The target is the anti-adapter protein IraP from Enterobacterales.

Target sequence: MLKPSVEASTEEKQLYGIKKAVIGLIEFVTTSLEQLGVDKLNEIVDPSLDELEVIIIELDKEASNYDDLNLRQALLLSRILISDIRQKNPEICAEGSRMLRRAQIL

Starting minibinder: MEEEEIEELEELLEEIPEVKRLLLDVFKKFLEGLEKYMENNPDDNDPSLEDLLEVWEKGIEEFEETMDDFEEYVKEELEEEEEEEEE

Predicted starting complex, target first:
Amino acid sequence: MLKPSVEASTEEKQLYGIKKAVIGLIEFVTTSLEQLGVDKLNEIVDPSLDELEVIIIELDKEASNYDDLNLRQALLLSRILISDIRQKNPEICAEGSRMLRRAQIL
Amino acid sequence: MEEEEIEELEELLEEIPEVKRLLLDVFKKFLEGLEKYMENNPDDNDPSLEDLLEVWEKGIEEFEETMDDFEEYVKEELEEEEEEEEE
């Protein structure tokens, strides 16, 4: 896996860490939703959805210190997808997953 | 080698382990949830369950390695900045 470039500023290094965390989260959720469907995924992750939402809120607070609109949009879309998973709506979740996969975080 | 950069690197070095810990805790709980689902539903023969278990296990390992590598990178840069200041 690639490290930040040697020329990266400290701000860019902090953003790199946040972005890697968000990419990992997006890949976990979107891949699982596609392979299992929302009903199974909801049953599997329901006990942890509140903790995940807290982490996303904390990441968004940290991201607000920087001007990276794509990252902020990805975090917003992730919170919305969590709500959609709680509601078990497959069409809305599929749309949210597709939007997250198109997010240009890096 | 500005003193402000040293302070920023020190703050980053404090944040990296916390972000790593929080996300690893959630990812491991997802993995536990998948394992419990498979134990409680032995008649569910969806091959995606075992495939996803392996994917999540590898993903957790890769995430941890990425954060550890990033932390080491920051530590090395901080040590270089501190040595230059002392000389």
């Amino acid at each position: 896996m690639l490290k930040p470039s040697v020329e990266a500023s400290t701000e860019e290094k902090q953003l790199y860490g946040i972005k890697k965390a968000v990419i990992g989260l997006i890949e976990f959720v979107t891949t699982s939703l596609e392979q299992l469907g929302v009903d199974k995924l909801n049953e599997i992750v329901d006990p942890s959805l509140d903790e995940l939402e807290v982490i996303i809120i904390e990441l968004d607070k940290e991201a607000s210190n920087y001007d990276d609109l794509n990252l902020r949009q990805a975090l917003l879309l992730s919170r919305i997808l969590i709500s959609d998973i709680r509601q078990k709506n497959p069409e809305i979740c599929a749309e949210g997953s597709r939007m997250l996969r198109r997010a240009q975080i890096l | 080698m500005e003193e402000e950069e040293i302070e920023e690197l020190e703050e980053l070095l404090e944040e990296i382990p916390e972000v790593k810990r929080l996300l690893l805790d959630v990812f491991k709980k997802f993995l536990e949830g998948l394992e419990k689902y498979m134990e409680n539903n032995p008649d569910d023969n969806d091959p995606s369950l075992e495939d996803l278990l392996e994917v999540w296990e590898k993903g957790i390992e890769e995430f941890e390695e990425t954060m550890d590598d990033f932390e080491e990178y920051v530590k090395e840069e901080l040590e270089e900045e501190e040595e230059e200041e002392e000389e």

All structures and effects described here were predicted by a structural model, and none has been verified by experiment.

## Positions 22 and 37

The first variant changed L to V at position 22 and Y to W at position 37, both in the binder's first helix. L22 had rested on target I55, and Y37 on target K40, E43 and I44. It ranked lower than its parent, the starting design, and was dropped. The model could not place it reliably, so no contacts explained the loss.

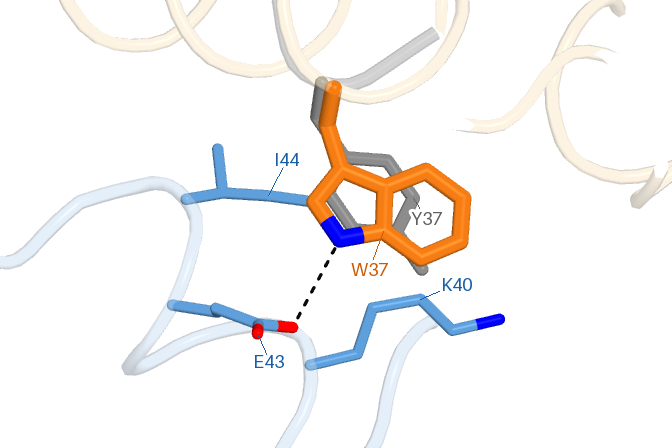
Y to W at position 37, with the old side chain gray, the new one orange, and target K40, E43 and I44 blue. These views use one predicted model apiece and draw its polar contacts as dashes; the description keeps to bonds found in a majority of the models.

## Positions 8 and 29

Next came E to D at position 8, which touched target T10, and K to L at position 29, which formed a salt bridge with target E51. Computed binding hardly moved, and the parent stayed. D8 still reached T10, while L29 only grazed target S48 and E51, suggesting that the salt bridge was dispensable.

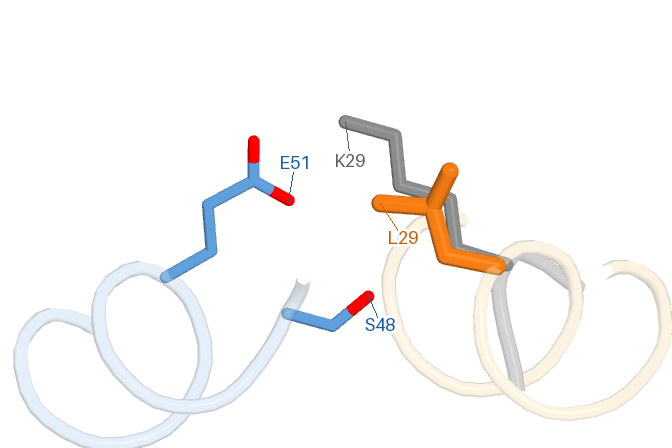
K to L at position 29, beside target S48 and E51.

## Position 12

A single substitution, L to V at position 12, shortened a side chain lying against target Q14. Predicted affinity rose, making this the new parent. V12 kept that contact, binder E15 gained a hydrogen bond to Q14, and binder I16 and F63 reached target G17 and G24. The smaller residue probably let the helices settle closer.

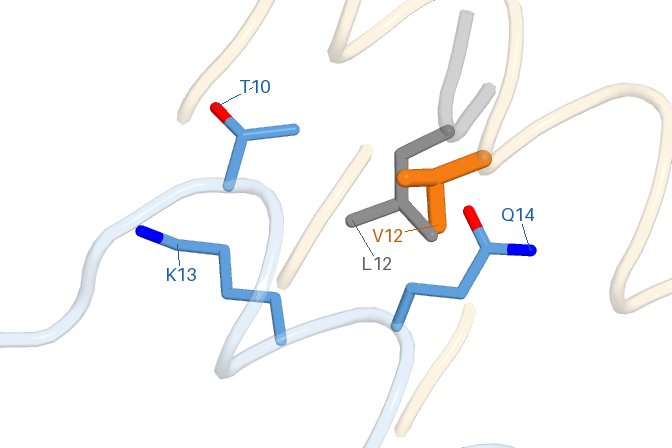
L to V at position 12, with target T10, K13 and Q14.

## Positions 26 and 77

This variant combined V to A at position 26, which sat on target E51 and L52, with E to V at position 77, which lay against target K13 from the second helix. Computed binding went down sharply, and both were discarded. A26 only brushed target I55, and V77 scarcely reached K13. Alanine may have left a hydrophobic patch underfilled.

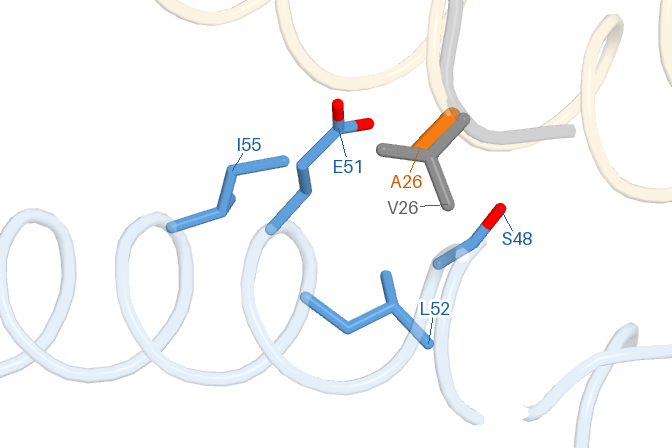
V to A at position 26, near target S48, E51, L52 and I55.

## Positions 49, 55 and 56

The second helix received L to Y at position 49, V to E at position 55 and W to L at position 56. L49 had skimmed target L36 and K40, and V55 target T31 and Q35. W56 had contacted target F28, S32, L41 and I44, hydrogen bonding to S32.

The combination was predicted to strengthen binding and was carried forward. Y49 now lay on L36, E55 on T31, and L56 on F28 and T31. Better packing along the helix may have outweighed the lost tryptophan contacts and a lost salt bridge between binder D46 and K40.

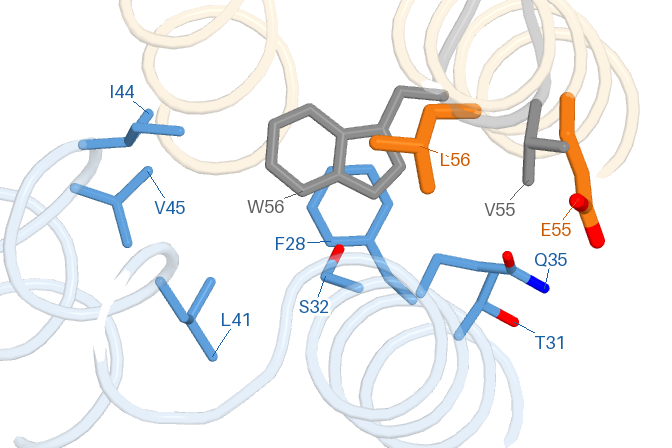
W to L at position 56 and V to E at position 55, with target residues including F28, T31, S32 and Q35.

## Positions 22 and 33

L to K at position 22, over target I55, came with G to A at position 33, at the fringe of target I44. The variant ranked higher and became the parent. K22 kept the I55 contact and added a salt bridge to target E58, a job suited to lysine's long aliphatic stem and charged tip. A33 made only slight contact but may have steadied the helix.

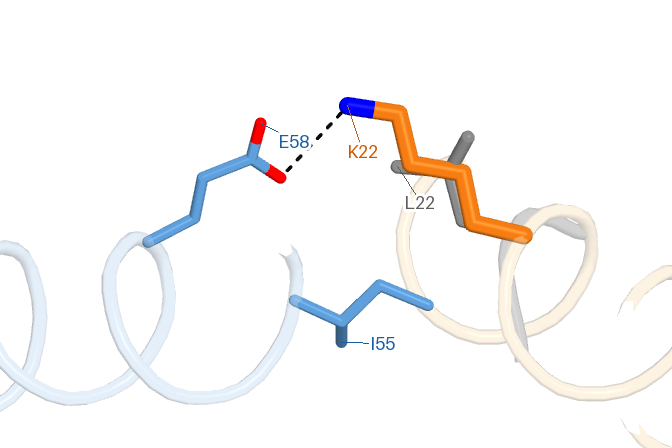
L to K at position 22, beside target I55 and E58.

## Position 16

I to L at position 16 altered a residue touching target Q14 and G17. This was predicted to weaken binding and was not kept. L16 held G17 but lost Q14, so isoleucine's branch near the backbone probably fitted this surface better.

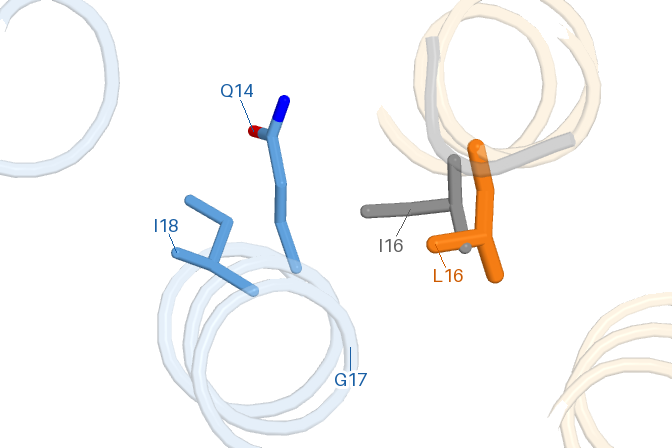
I to L at position 16, with target Q14, G17 and I18.

## Positions 70 and 77

F to Y at position 70 was paired with E to V at position 77. F70 had covered target P4, K13, Y16 and G17, and E77 had touched K13. The pair was predicted to be tolerated, without benefit, so the parent remained. Y70 stayed on Y16 and G17 and hydrogen bonded to the K13 backbone, while V77 lay against K13. That tolerance pointed to A26 as the likelier problem in the earlier variant carrying V77.

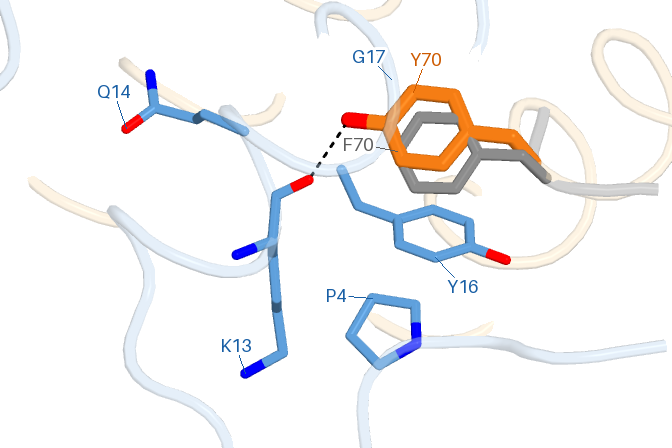
F to Y at position 70, among target P4, K13, Q14, Y16 and G17.

## Positions 15, 63 and 73

Here the substitutions were E to N at position 15, F to N at position 63 and Y to L at position 73. E15 had hydrogen bonded to target Q14 while sitting near the like-charged target E62. F63 had covered target A21 and G24, and Y73 had touched target K3, P4 and K13 and hydrogen bonded to the S5 backbone.

Predicted affinity fell steeply, and the variant was abandoned. N15 lay against E62, N63 made only glancing contacts, and L73 retained just K13. Removing two rings probably cost too much packing.

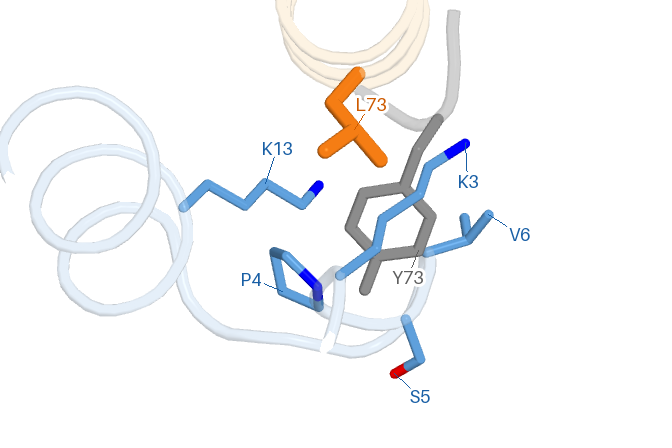
Y to L at position 73, with target K3, P4, S5, V6 and K13.

## Positions 55 and 67

E to D at position 55, on target T31, accompanied M to F at position 67, on target K20 and A21. The variant ranked far lower and was set aside. The shorter D55 lost steady contact with the target. F67 kept both neighbors, though a rigid ring may have fitted them less comfortably than flexible methionine.

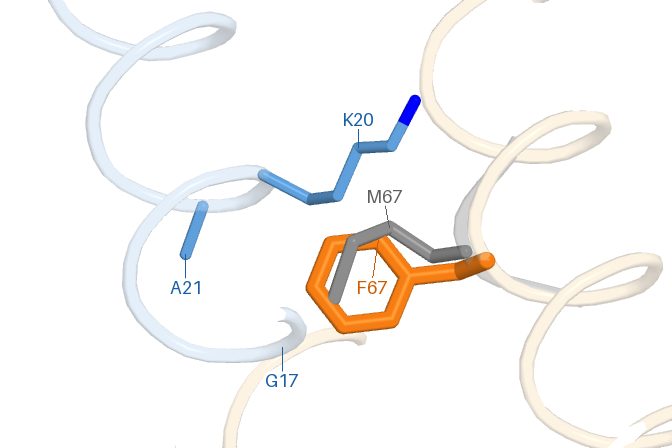
M to F at position 67, near target G17, K20 and A21.

## Positions 12, 44 and 70

This variant carried V to T at position 12, D to Q at position 44 and F to L at position 70. V12 had touched target Q14, D44 in the loop had formed a salt bridge with target K40, and F70 had spanned target P4, K13, Y16 and G17.

Together they were predicted to be severely damaging and were rejected. T12 added a hydrogen bond to Q14, but Q44 gave up the salt bridge and L70 kept only Y16. Binder I16 also lost its contacts. One hydrogen bond apparently could not repay those losses.

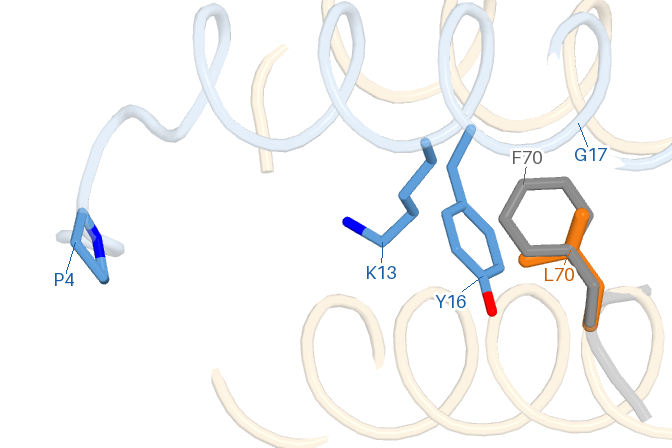
F to L at position 70, with target P4, K13, Y16 and G17.

## Positions 29 and 33

K to H at position 29 replaced the salt bridge partner of target E51, and A to L at position 33 enlarged a residue just short of target I44 and V45. Computed binding went up, and both were kept. H29 hydrogen bonded to E51, while L33 reached target V45 and P47. Covering that nonpolar patch plausibly helped, though neither substitution was tested alone.

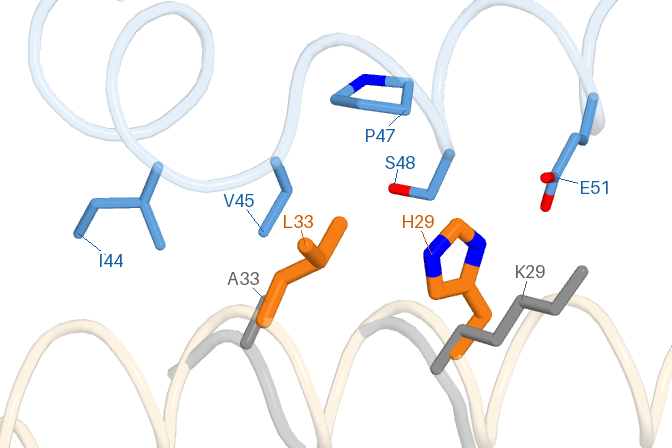
A to L at position 33 and K to H at position 29, with target I44, V45, P47, S48 and E51.

## Positions 15, 59 and 74

E to N at position 15, beside target Q14 and E62, was joined by G to I at position 59 and V to L at position 74, neither of which had steadily touched the target. The set was predicted to be advantageous and became the parent.

N15 preserved the Q14 hydrogen bond without the charge repulsion. I59 settled on target E27, F28 and T31, and L74 on target K13, so both relieved repulsion and added packing may have contributed. N15 now looked an unlikely cause of the earlier drop.

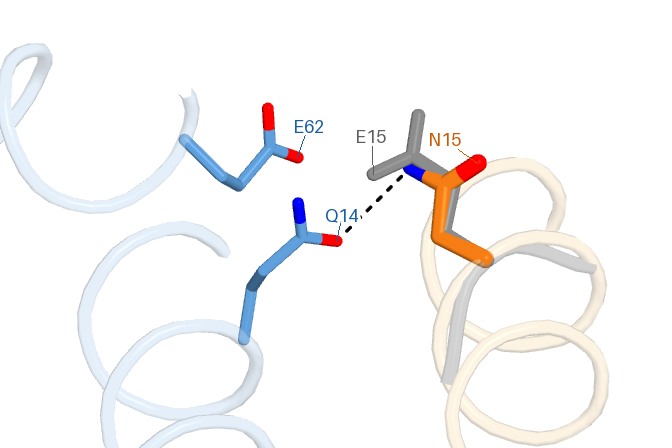
E to N at position 15, with target Q14 and E62.

## Positions 16, 26 and 37

The first helix took I to T at position 16, V to H at position 26 and Y to V at position 37. I16 had touched target Q14 and G17, and V26 target E51, L52 and I55. Y37 had rested on target I44 and hydrogen bonded to K40.

The variant ranked much lower and went no further. Its placement was too uncertain to read contacts, but putting polar groups at two packing sites may have hurt.

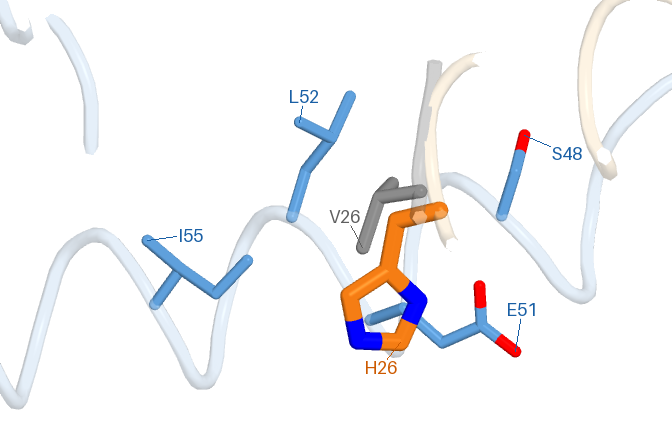
V to H at position 26, with the variant overlaid on the parent's pose near target S48, E51, L52 and I55.

## Positions 26, 31 and 63

V to A at position 26 was combined with L to A at position 31 and F to Y at position 63. V26 had contacted target E51, L52 and I55, and F63 target A21, while L31 had no lasting target contact. Predicted affinity fell substantially, leaving the parent in place. A26 kept only L52 and gained a backbone hydrogen bond to target S48, Y63 touched target K20 and A21, and A31 made no steady contact. Thinner packing probably contributed.

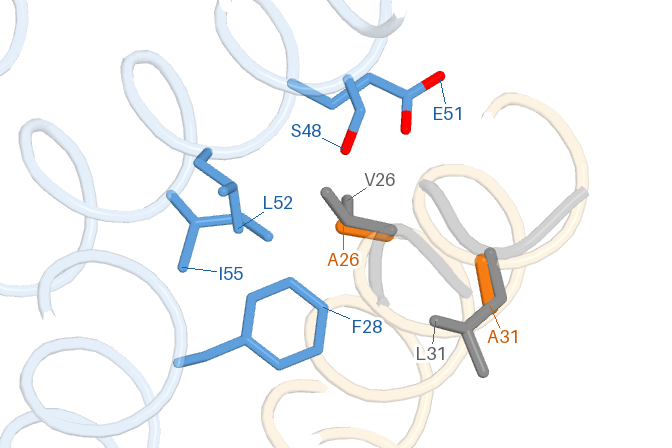
V to A at position 26 and L to A at position 31, with target F28, S48, E51, L52 and I55.

## Positions 37 and 76

Y to L at position 37, next to target K40 and I44, came with E to S at position 76, which had no steady target partner. Computed binding went down, and neither was retained. L37 kept I44 but could not hydrogen bond to K40, and binder L33 and L34 lost target P47 and I44. Tyrosine probably anchored this end of the helix.

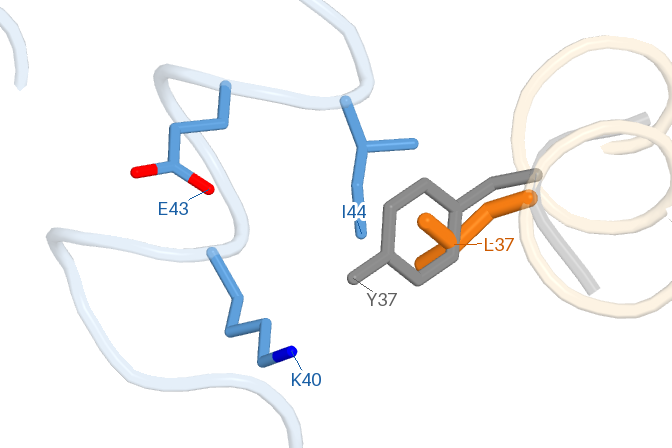
Y to L at position 37, with target K40, E43 and I44.

## Positions 26 and 63

V to A at position 26, on target E51, L52 and I55, and F to Y at position 63, on target A21, returned with L31 intact. The pair was predicted to weaken binding, though less than the triple substitution, and was dropped. A26 and Y63 made the same contacts as in that variant. The milder loss suggested that L31 mattered indirectly, perhaps by bracing the binder's helices.

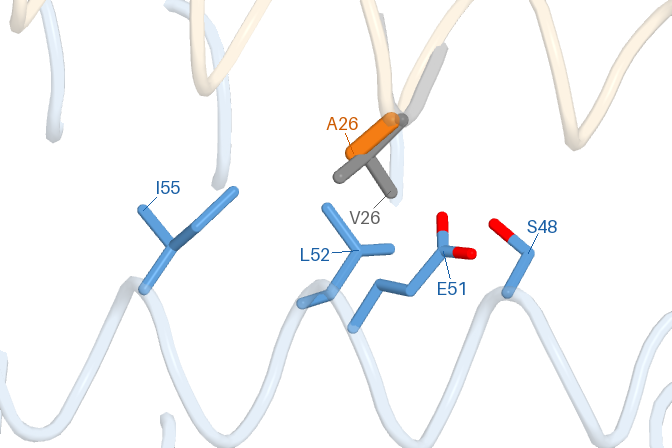
V to A at position 26, against target S48, E51, L52 and I55.

## What the predictions favor

The best design was the variant that introduced N15, I59 and L74. It ranked far higher than the start, with a confidently modelled interface.

Final sequence: MEEEEIEELEEVLENIPEVKRKLLDVFKHFLELLEKYMENNPDDNDPSYEDLLEELEKIIEEFEETMDDFEEYLKEELEEEEEEEEE

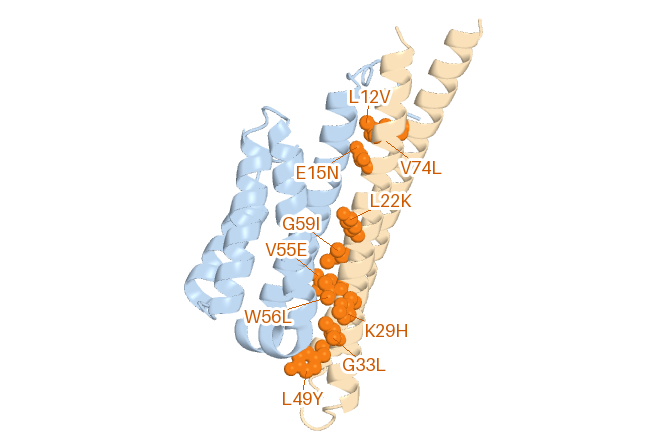
The final complex, with the target pale blue, the binder pale orange and side chains that differ from the start as orange spheres.

The predictions favor two helices laying nonpolar side chains across IraP, though most substitutions were judged only in groups. Binder F27, F30, L56, I59 and I60 surrounded target F28, while L23 and V26 covered target I55. The first three of these and L23 aside, the clearest lessons concerned size: compact valine at 12, isoleucine at 16, valine at 26, and enough reach at 33, 49, 59 and 74 to meet the target. Aromatic rings were favored at 63, 70 and 73, along the target helix bearing K13 and A21.

Polar groups suited the edges: N15 at target Q14, K22 at E58, H29 at E51, and Y37 and D44 at K40. Positions 8, 29 and 77 appeared forgiving. The predictions argue against shrinking V26 or L31, replacing Y37, stripping the second helix's aromatic rings, or shortening E55 while enlarging M67.